We begin with an antibody Fv and its target, Mini-ribonuclease 3 from Bacillota. As modelled, the starting design has no settled way of sitting on this protein. Every structure and binding outcome here is computed, and none is measured.

Here is the target: MDCIFEISQKLTEEEALKLPPLSLAFIGDSVQSLYERSLVTIGSSDPTGKLHTLVTEKVKAVSQADKVKGLIELMTESEQDLFRRARNAKIHTSAKHAEIGEYRYASGFEAVIGFLYLTGQTKRLKQFLS

And here is our starting design: VH: QVQLVQSGAEVKKPGSSVKVSCKASGGTFKKYDISWVRQAPGQGLEYLGEVDIDVGTANYNKKFKGRVTITADKSTSTAYMELSSLRSEDTAVYYCARSDFKNVLNDEYFLYWGQGTMVTVSS VL: DVVMTQSPLSLPVTLGQPASISCRSSQSLLDGLGETFLNWFQQRPGQSPRRLIYKASNRASGVPDRFSGSGSGTDFTLKISRVEAEDVGVYYCMQSLQLPYTFGQGTKLEIK

Backbone model:
């Protein structure tokens, strides 16, 4: 039983890796959010406003540095290369108070999530999201 | 044992184009970038852009966007940098440099350098 | 773009004495995983650059132990404990945290 549906047409890994890394991160952000919101909703009967707060805190409250380092050990060479390219990609947003290192790291993880989703690697995707 | 060998010196007229090659040999690792860096006489180093040799994706310093094109031929392990609409201030030594990416924690930027290619733009 | 500022730009040193080169970035080079994306390169007269230091403090293969790097965030230092004649050249710091990669102006080390 999965909260994330499979797309009917999936890309090969070669096709997916030719996409811009931040485009993959764009998809991965949505996939990660959908997964986390689904888990919080299934596990709680709280009002929607409280659910939104719980999802926001769960996404932020994770010790992401330690989790990401552990997940990097599980990544293939191609996935790590994608993570690096997304991490290193230039950010278009204003640099008013840029914590570029932390933003780039989140983009790297999201890019790998998007890659796994678009290539239909559902088991790996759940491993990375859990 | 990795070596980067660049094409020879070029003398060009303003308004023309130049294409410099960089061939990687030695080693067995396949996941790397070839970056291009130039150095005008008596000046410092300036990054132009790069190409992922494995997948062919290029990134450019937007300062040169529209004039620089960087490509790769994976079968020959060769990268190419083409600079168009040449001006006298484009006179420089053009270097290629290789970055190896074994994993995120072992990124090695500009680990190997080519010998440089002098490009002279004169009227 | 991240601006890299070196000082001094010219560094005359007596043979056998220490040398110190400063590099400052316009923003932090620390990523969210605790890695620092600061590199040092040496360019001897008439030669291509070569890598000396990566991740602010790690010596590249084949680099003598008289070279050391330190610093974090925005302030970095390359030190040579005892300058030798072969150390003459220009030293560059470079950030590799974000594209485009950017270099400092270079520090020309000379024996006085």
């Amino acid at each position: 039983m999965d909260c994330i549906f499979e797309i009917s047409q999936k890309l090969t890994e070669e096709e997916a890796l030719k996409l811009p890394p931040l485009s993959l991160a764009f998809i991965g952000d949505s996939v990660q959010s959908l997964y986390e919101r689904s888990l919080v909703t299934i596990g709680s009967s709280d009002p929607t406003g409280k659910l939104h707060t719980l999802v926001t805190e769960k996404v932020k409250a994770v010790s992401q540095a330690d989790k990401v380092k552990g997940l990097i050990e599980l990544m293939t060479e191609s996935e790590q290369d994608l993570f690096r390219r997304a991490r290193n990609a230039k950010i278009h947003t204003s640099a008013k108070h840029a914590e570029i290192g932390e933003y780039r790291y989140a983009s790297g993880f999201e890019a790998v999530i998007g890659f796994l989703y678009l290539t239909g690697q559902t088991k790996r995707l759940k491993q990375f999201l859990s | 044992q990795v070596q980067l060998v660049q094409s020879g010196a070029e003398v060009k007229k303003p308004g023309s184009s130049v294409k410099v090659s960089c061939k990687a040999s030695g080693g067995t690792f396949k996941k790397y970038d070839i970056s291009w860096v130039r150095q005008a006489p008596g000046q410092g180093l300036e990054y132009l852009g790069e190409v992922d040799i494995d997948v062919g994706t290029a990134n450019y310093n937007k300062k040169f966007k529209g004039r620089v094109t960087i490509t790769a031929d994976k079968s020959t392990s060769t990268a190419y940098m083409e600079l168009s609409s040449l001006r006298s201030e484009d006179t420089a030594v053009y270097y290629c440099a290789r970055s190896d990416f074994k994993n995120v924690l072992n990124d090695e930027y500009f680990l190997y350098w080519g010998q440089g290619t002098m490009v002279t733009v004169s009227s | 773009d991240v601006v890299m500022t070196q000082s001094p730009l010219s560094l005359p040193v007596t043979l056998g004495q220490p040398a110190s080169i400063s590099c400052r970035s316009s923003q932090s080079l620390l990523d969210g995983l605790g890695e620092t994306f600061l590199n040092w390169f040496q360019q001897r007269p008439g030669q291509s650059p070569r890598r000396l230091i990566y991740k602010a403090s790690n010596r590249a293969s084949g680099v003598p132990d008289r070279f050391s790097g330190s610093g974090s965030g925005t302030d970095f230092t390359l030190k040579i404990s005892r300058v030798e004649a072969e150390d003459v050249g220009v030293y560059y710091c470079m950030q590799s945290l974000q594209l485009p990669y950017t270099f400092g102006q270079g520090t020309k080390l000379e024996i006085k």

Residues marked heavy or light are the antibody's, numbered sequentially along each chain, and the others are the target's. Each round mutates the best design so far, which we call the reference.

## Round 1

We start with heavy K31R/D52R, in CDR-H1 and CDR-H2, where neither old residue has contacts we can trust. The variant's predicted binding far outperforms the start, and it becomes the reference.

Heavy R31 forms a salt bridge with target E77, and heavy R52 with both E77 and D81, despite lying near target R84. Matching this acidic patch probably anchors the antibody, though we cannot divide the credit between the mutations.

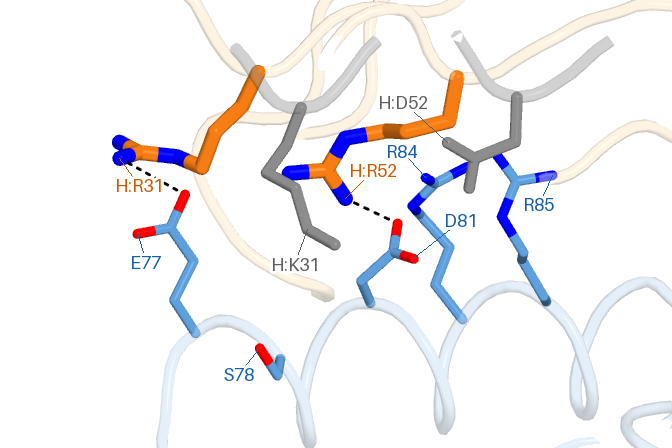
Heavy K31R/D52R, with old side chains gray and new ones orange, beside target E77, D81 and R84 in blue. In every panel, a dashed line is a polar contact in that particular model; the discussion ignores those that don't recur across predictions.

## Round 2

Next is light D31L/L33V, in CDR-L1. Light D31 hydrogen-bonds to target Y105, and light L33 rests against A65 and Y105. Relative to the reference, the pair weakens the predicted association, so we drop it.

Light L31 lies against target R87, G101, R104 and Y105, but light V33 has no lasting contact. The new packing may not repay the lost hydrogen bond and valine's shorter reach.

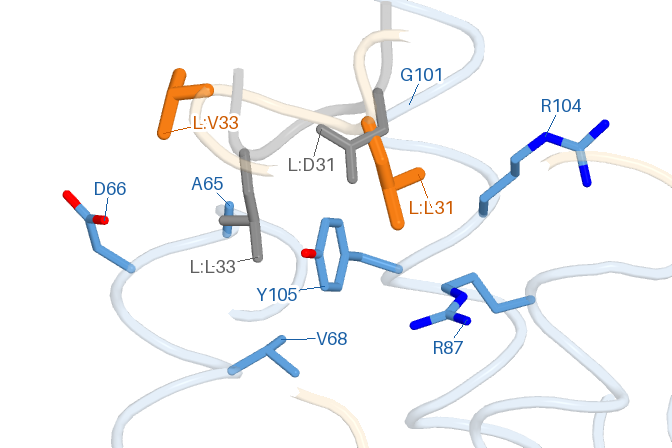
Light D31L/L33V with target A65, R87, G101, R104 and Y105.

## Round 3

We make two changes: heavy T57F/light D31N. The threonine hydrogen-bonds to target R85, and the aspartate to Y105. The predicted outcome is a steep decline, and the reference stays.

No reliable pose remains, so we have no contacts to read. Phenylalanine cannot make threonine's hydrogen bond and asparagine removes a charge, and either could matter.

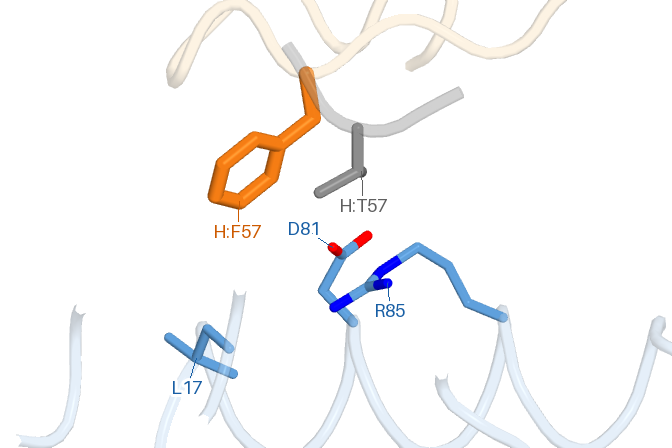
Heavy T57F with target L17, D81 and R85.

## Round 4

Now consider heavy L105W/light L97I. Heavy L105, in CDR-H3, touches target I72, while light L97, in CDR-L3, touches I100 and R104. For this pair, predicted binding is higher, and we carry both forward.

The tryptophan spans target K69 and I72, while the isoleucine keeps leucine's contacts, including a backbone hydrogen bond to R104. Broader coverage of the helix is a plausible reason, but neither mutation is tested alone.

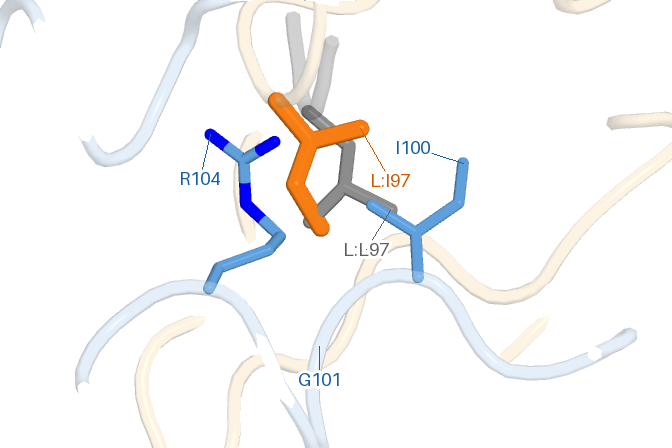
Light L97I with target I100, G101 and R104.

## Round 5

Light L99I alters a CDR-L3 residue whose backbone hydrogen-bonds to the backbone of target N88. Taken alone, it is expected to bind about as tightly as the reference, which we keep.

The bond survives, as we might expect for a contact that uses no side-chain atoms.

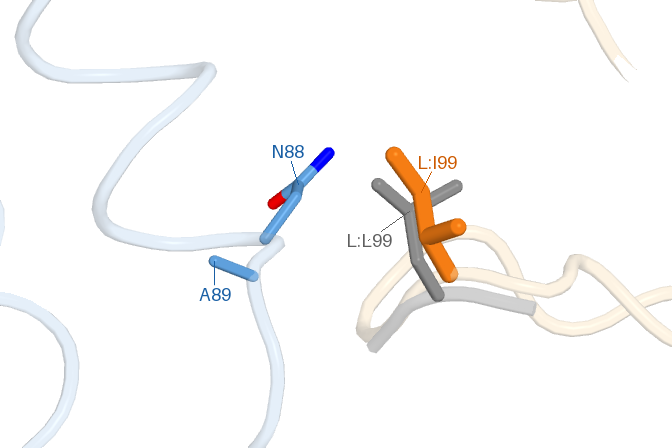
Light L99I with target N88 and A89.

## Round 6

We turn to heavy V104D/light Q98S. The valine nestles against target I72, Q80 and F83, its backbone bonded to Q80, and the glutamine lies on K90 and I100. This variant's predicted binding falls far short of the reference, and we discard it.

The model cannot place it with confidence. Pushing a charge against the nonpolar I72 and F83 is probably costly, though shortening the glutamine may contribute.

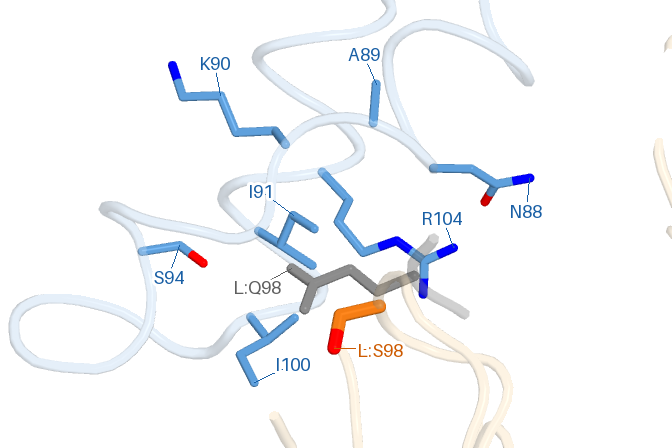
Light Q98S with target N88, K90 and I100.

## Round 7

In heavy R31S/light S96R, the old arginine touches target D81 and forms a salt bridge with E77, while the old serine only grazes N88. The pair greatly weakens the modelled association, so the reference stands.

There is no dependable pose. We may be paying for a lost salt bridge, for a bulky cation near an arginine-rich stretch of the target, or for both.

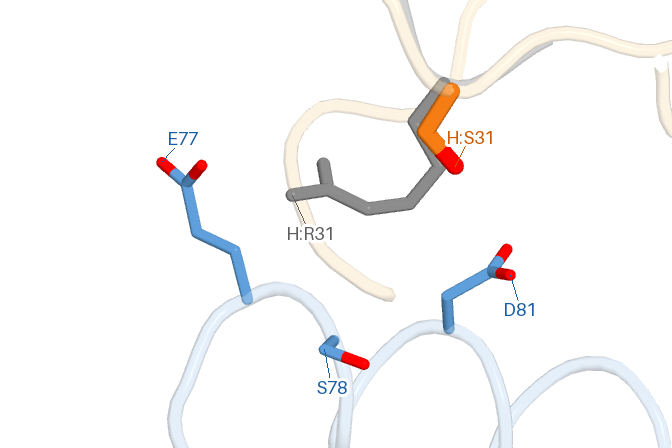
Heavy R31S, laid onto the earlier design's pose, with target E77, S78 and D81.

## Round 8

We make one change, light L99Y, at the leucine whose backbone pairs with target N88. The predicted outcome is essentially no change, and leucine stays.

Tyrosine keeps the backbone bond and adds packing against N88 to no evident benefit. Again, the backbone seems to be what counts.

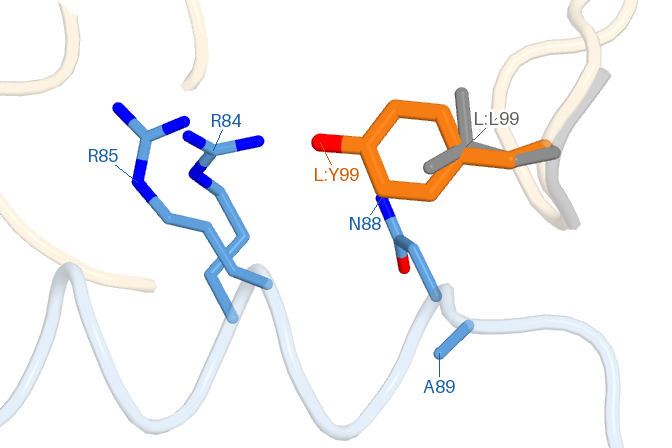
Light L99Y with target R84, R85, N88 and A89.

## Round 9

Next comes heavy Y109K/light F37L. The tyrosine hydrogen-bonds to target R84, R87 and N88, and the phenylalanine leans on R87. For this pair, predicted binding is much lower, and we keep neither.

The antibody no longer finds a clear position. Both rings beside R87 are gone, and lysine brings positive charge toward two arginines, which plausibly repel it.

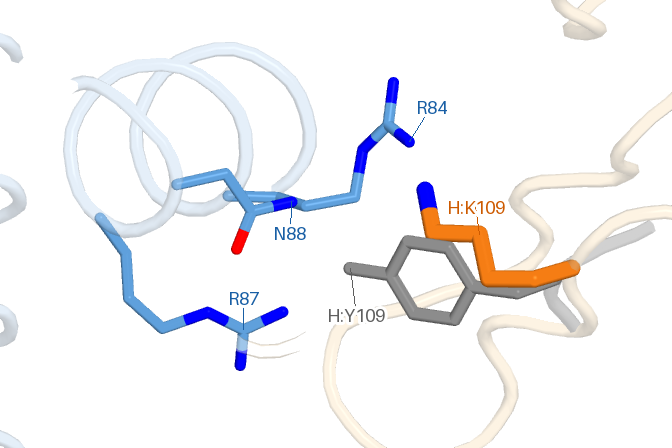
Heavy Y109K with target R84, R87 and N88.

## Round 10

Heavy R52N/W105L replaces an arginine that pairs with target D81 and lies against R85, and the tryptophan on K69 and I72. By prediction, this variant may well bind as tightly as the reference, which stays.

Heavy N52 hydrogen-bonds to D81, and the restored leucine reaches target V68, K69, I72 and Y105. Losing the salt bridge may be offset by less repulsion from R85, or the two mutations may offset each other.

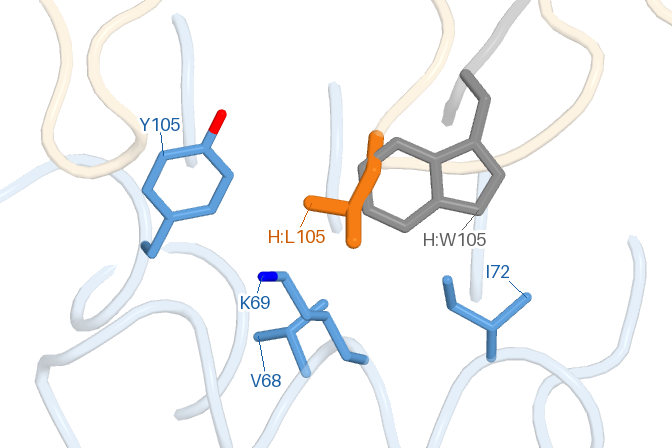
Heavy W105L with target V68, K69, I72 and Y105.

## Round 11

Heavy D54I changes a CDR-H2 residue with no consistent target contact. The variant's computed binding underperforms the reference, so aspartate stays.

Isoleucine finds no partner either, so direct contacts do not explain this. Neighbouring heavy V55 loses its packing against target L17 and K18, which may reflect a shift in the loop.

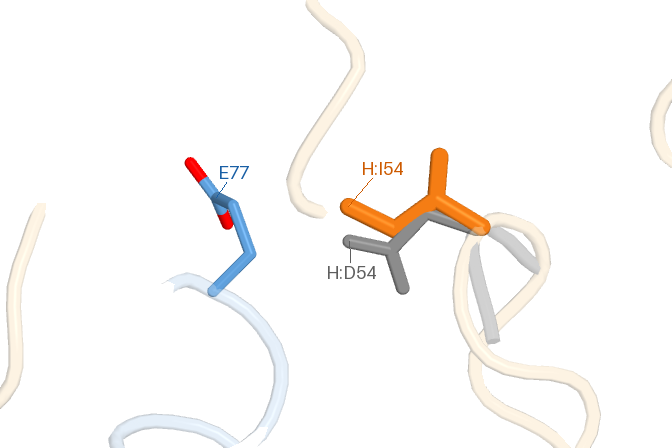
Heavy D54I, with the old binder laid onto the new pose, and target E77.

## Round 12

Now we try light D31Y/Q98T. In this reference, the aspartate just brushes target G101, and the glutamine rests on K90 and I100. The pair sharply weakens the predicted association and is set aside.

Tyrosine meets target R87 and bonds to the backbone of R104, while threonine bonds to the backbone of N88. But light L99 loses its own backbone bond to N88, so the new contacts may come at the price of displacing CDR-L3.

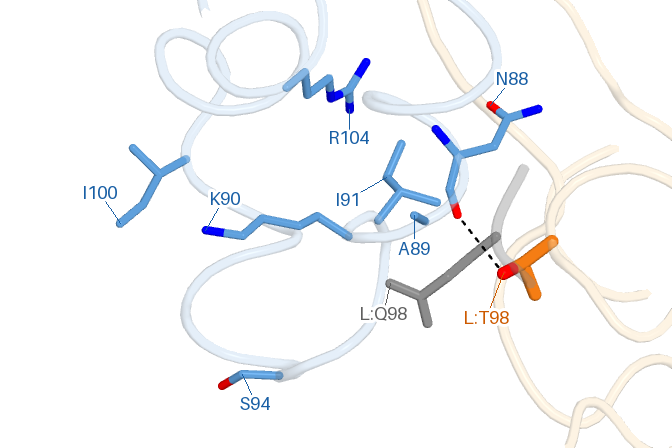
Light Q98T with target N88, K90, I100 and R104.

## Round 13

Two more changes follow: heavy F101W/light Q98D. The phenylalanine, in CDR-H3, sits against target R84, and the glutamine against K90 and I100. The computed outcome is a large decline, and the reference holds.

Tryptophan still touches R84, but aspartate only skims target N88, A89 and K90. The light L99 backbone bond disappears again, which casts suspicion on replacing the glutamine without clearing the tryptophan.

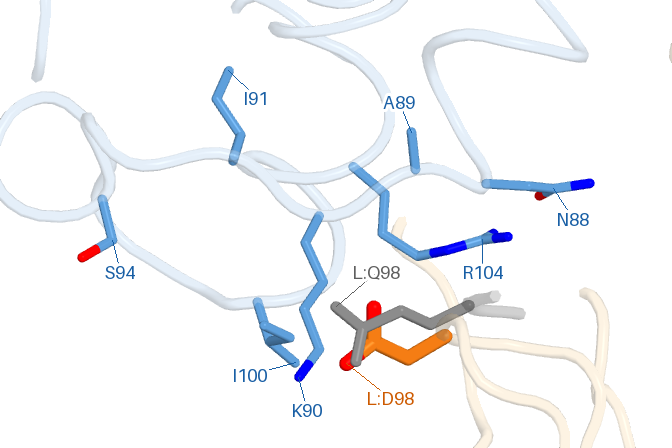
Light Q98D with target N88, A89, K90 and I100.

## Round 14

Heavy F101D/light Y101T replaces the ring on target R84 and a tyrosine that hydrogen-bonds to N88. For this variant, predicted binding is far lower, and we leave it behind.

Aspartate might seem a natural partner for R84, but no trustworthy pose emerges. Threonine may be too short to reach N88, though we cannot separate the two effects.

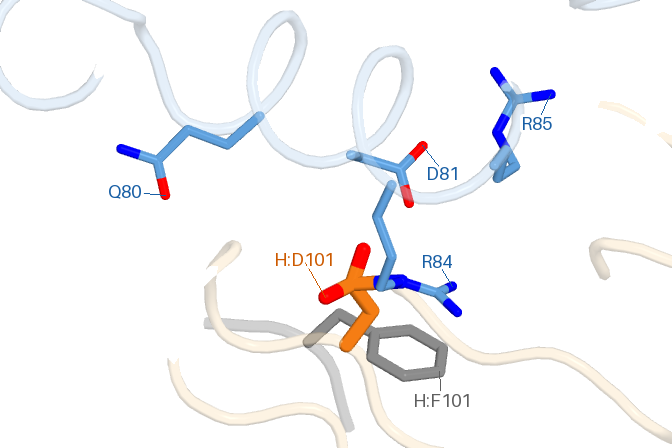
Heavy F101D with target Q80, D81, R84 and R85.

## Round 15

Consider heavy D107Y/light Q27Y. The aspartate touches target R84 and forms a salt bridge with R87, and the glutamine touches I100. In the model, this variant may well bind as tightly as the reference, so we adopt neither mutation.

The tyrosines keep the packing on R84 and I100, but the salt bridge goes. Perhaps it is dispensable, or new packing elsewhere, such as heavy F101 on target E77, compensates.

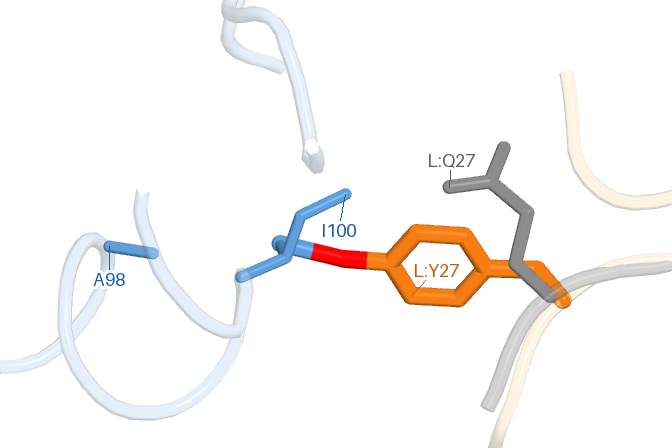
Light Q27Y with target A98 and I100.

## Round 16

In heavy Y109N/light L99R, we alter the tyrosine bonded to target R84, R87 and N88, and the leucine whose backbone meets N88. Predicted binding trails the reference by a wide margin, and both mutations are dropped.

The pose becomes uncertain. Asparagine probably lacks the reach to replace tyrosine's bonds, and arginine adds positive charge near a basic surface.

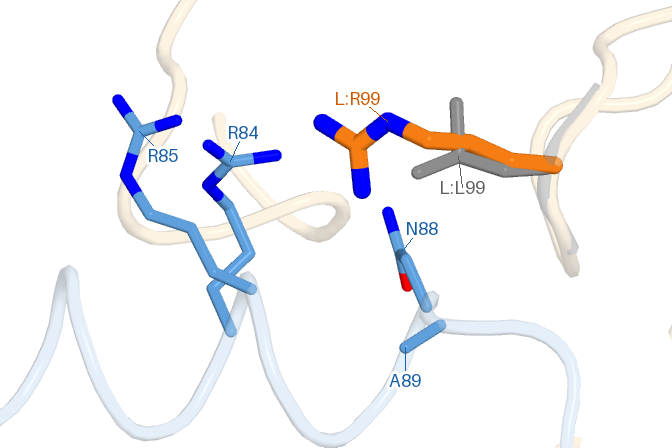
Light L99R, laid onto the earlier design's pose, with target R84, R85 and N88.

## Round 17

Heavy F101N changes only the phenylalanine lying against target R84. Relative to the reference, it strengthens the predicted association, and we keep it.

Asparagine still touches R84, and heavy N103 now meets target Q80. Heavy R31 switches its salt bridge from E77 to D81, while light I97 loses its backbone bond to R104. The ring appears unnecessary, and a smaller, neutral, polar residue may let CDR-H3 settle better.

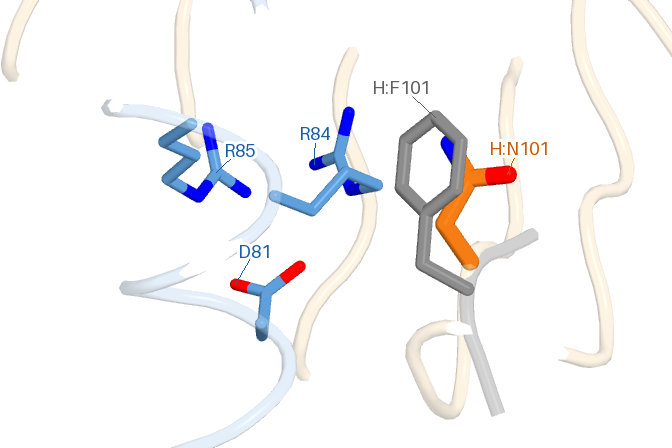
Heavy F101N with target D81, R84 and R85.

## What the target wants

Our best design carries heavy K31R/D52R/F101N/L105W and light L97I. It is predicted to bind far better than the start, with moderate confidence in its interface.

Here is its sequence: VH: QVQLVQSGAEVKKPGSSVKVSCKASGGTFKRYDISWVRQAPGQGLEYLGEVRIDVGTANYNKKFKGRVTITADKSTSTAYMELSSLRSEDTAVYYCARSDNKNVWNDEYFLYWGQGTMVTVSS VL: DVVMTQSPLSLPVTLGQPASISCRSSQSLLDGLGETFLNWFQQRPGQSPRRLIYKASNRASGVPDRFSGSGSGTDFTLKISRVEAEDVGVYYCMQSIQLPYTFGQGTKLEIK

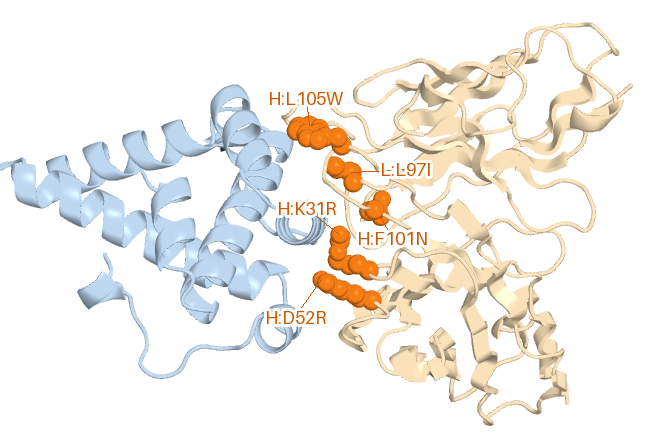
The final complex, with the target pale blue, the binder pale orange and the side chains that differ from the start as orange spheres.

The predictions favor matching charge locally. The target's acidic E77 and D81 suit arginines at heavy 31 and 52, although a hydrogen-bonding asparagine may serve at 52. Its basic residues take aspartates: heavy D33 pairs with R84 and R85, light D31 with R87, and light D1 with K90.

Around target I72 and F83, they favor hydrophobic side chains: valine at heavy 104, tryptophan or perhaps leucine at heavy 105, and leucine at light 33. Against R84, they prefer asparagine to phenylalanine at heavy 101. Target N88 gathers hydrogen bonds from heavy Y109, light Y101 and the CDR-L3 backbone, where light 99 also tolerates isoleucine or tyrosine.

They argue against replacing those two tyrosines, light D31 or light Q98, and against putting charge into the hydrophobic patch or cations near the target's arginines, though all of that evidence comes from paired mutations. They also favor keeping heavy D54, a reminder that a residue can matter without steadily touching the target.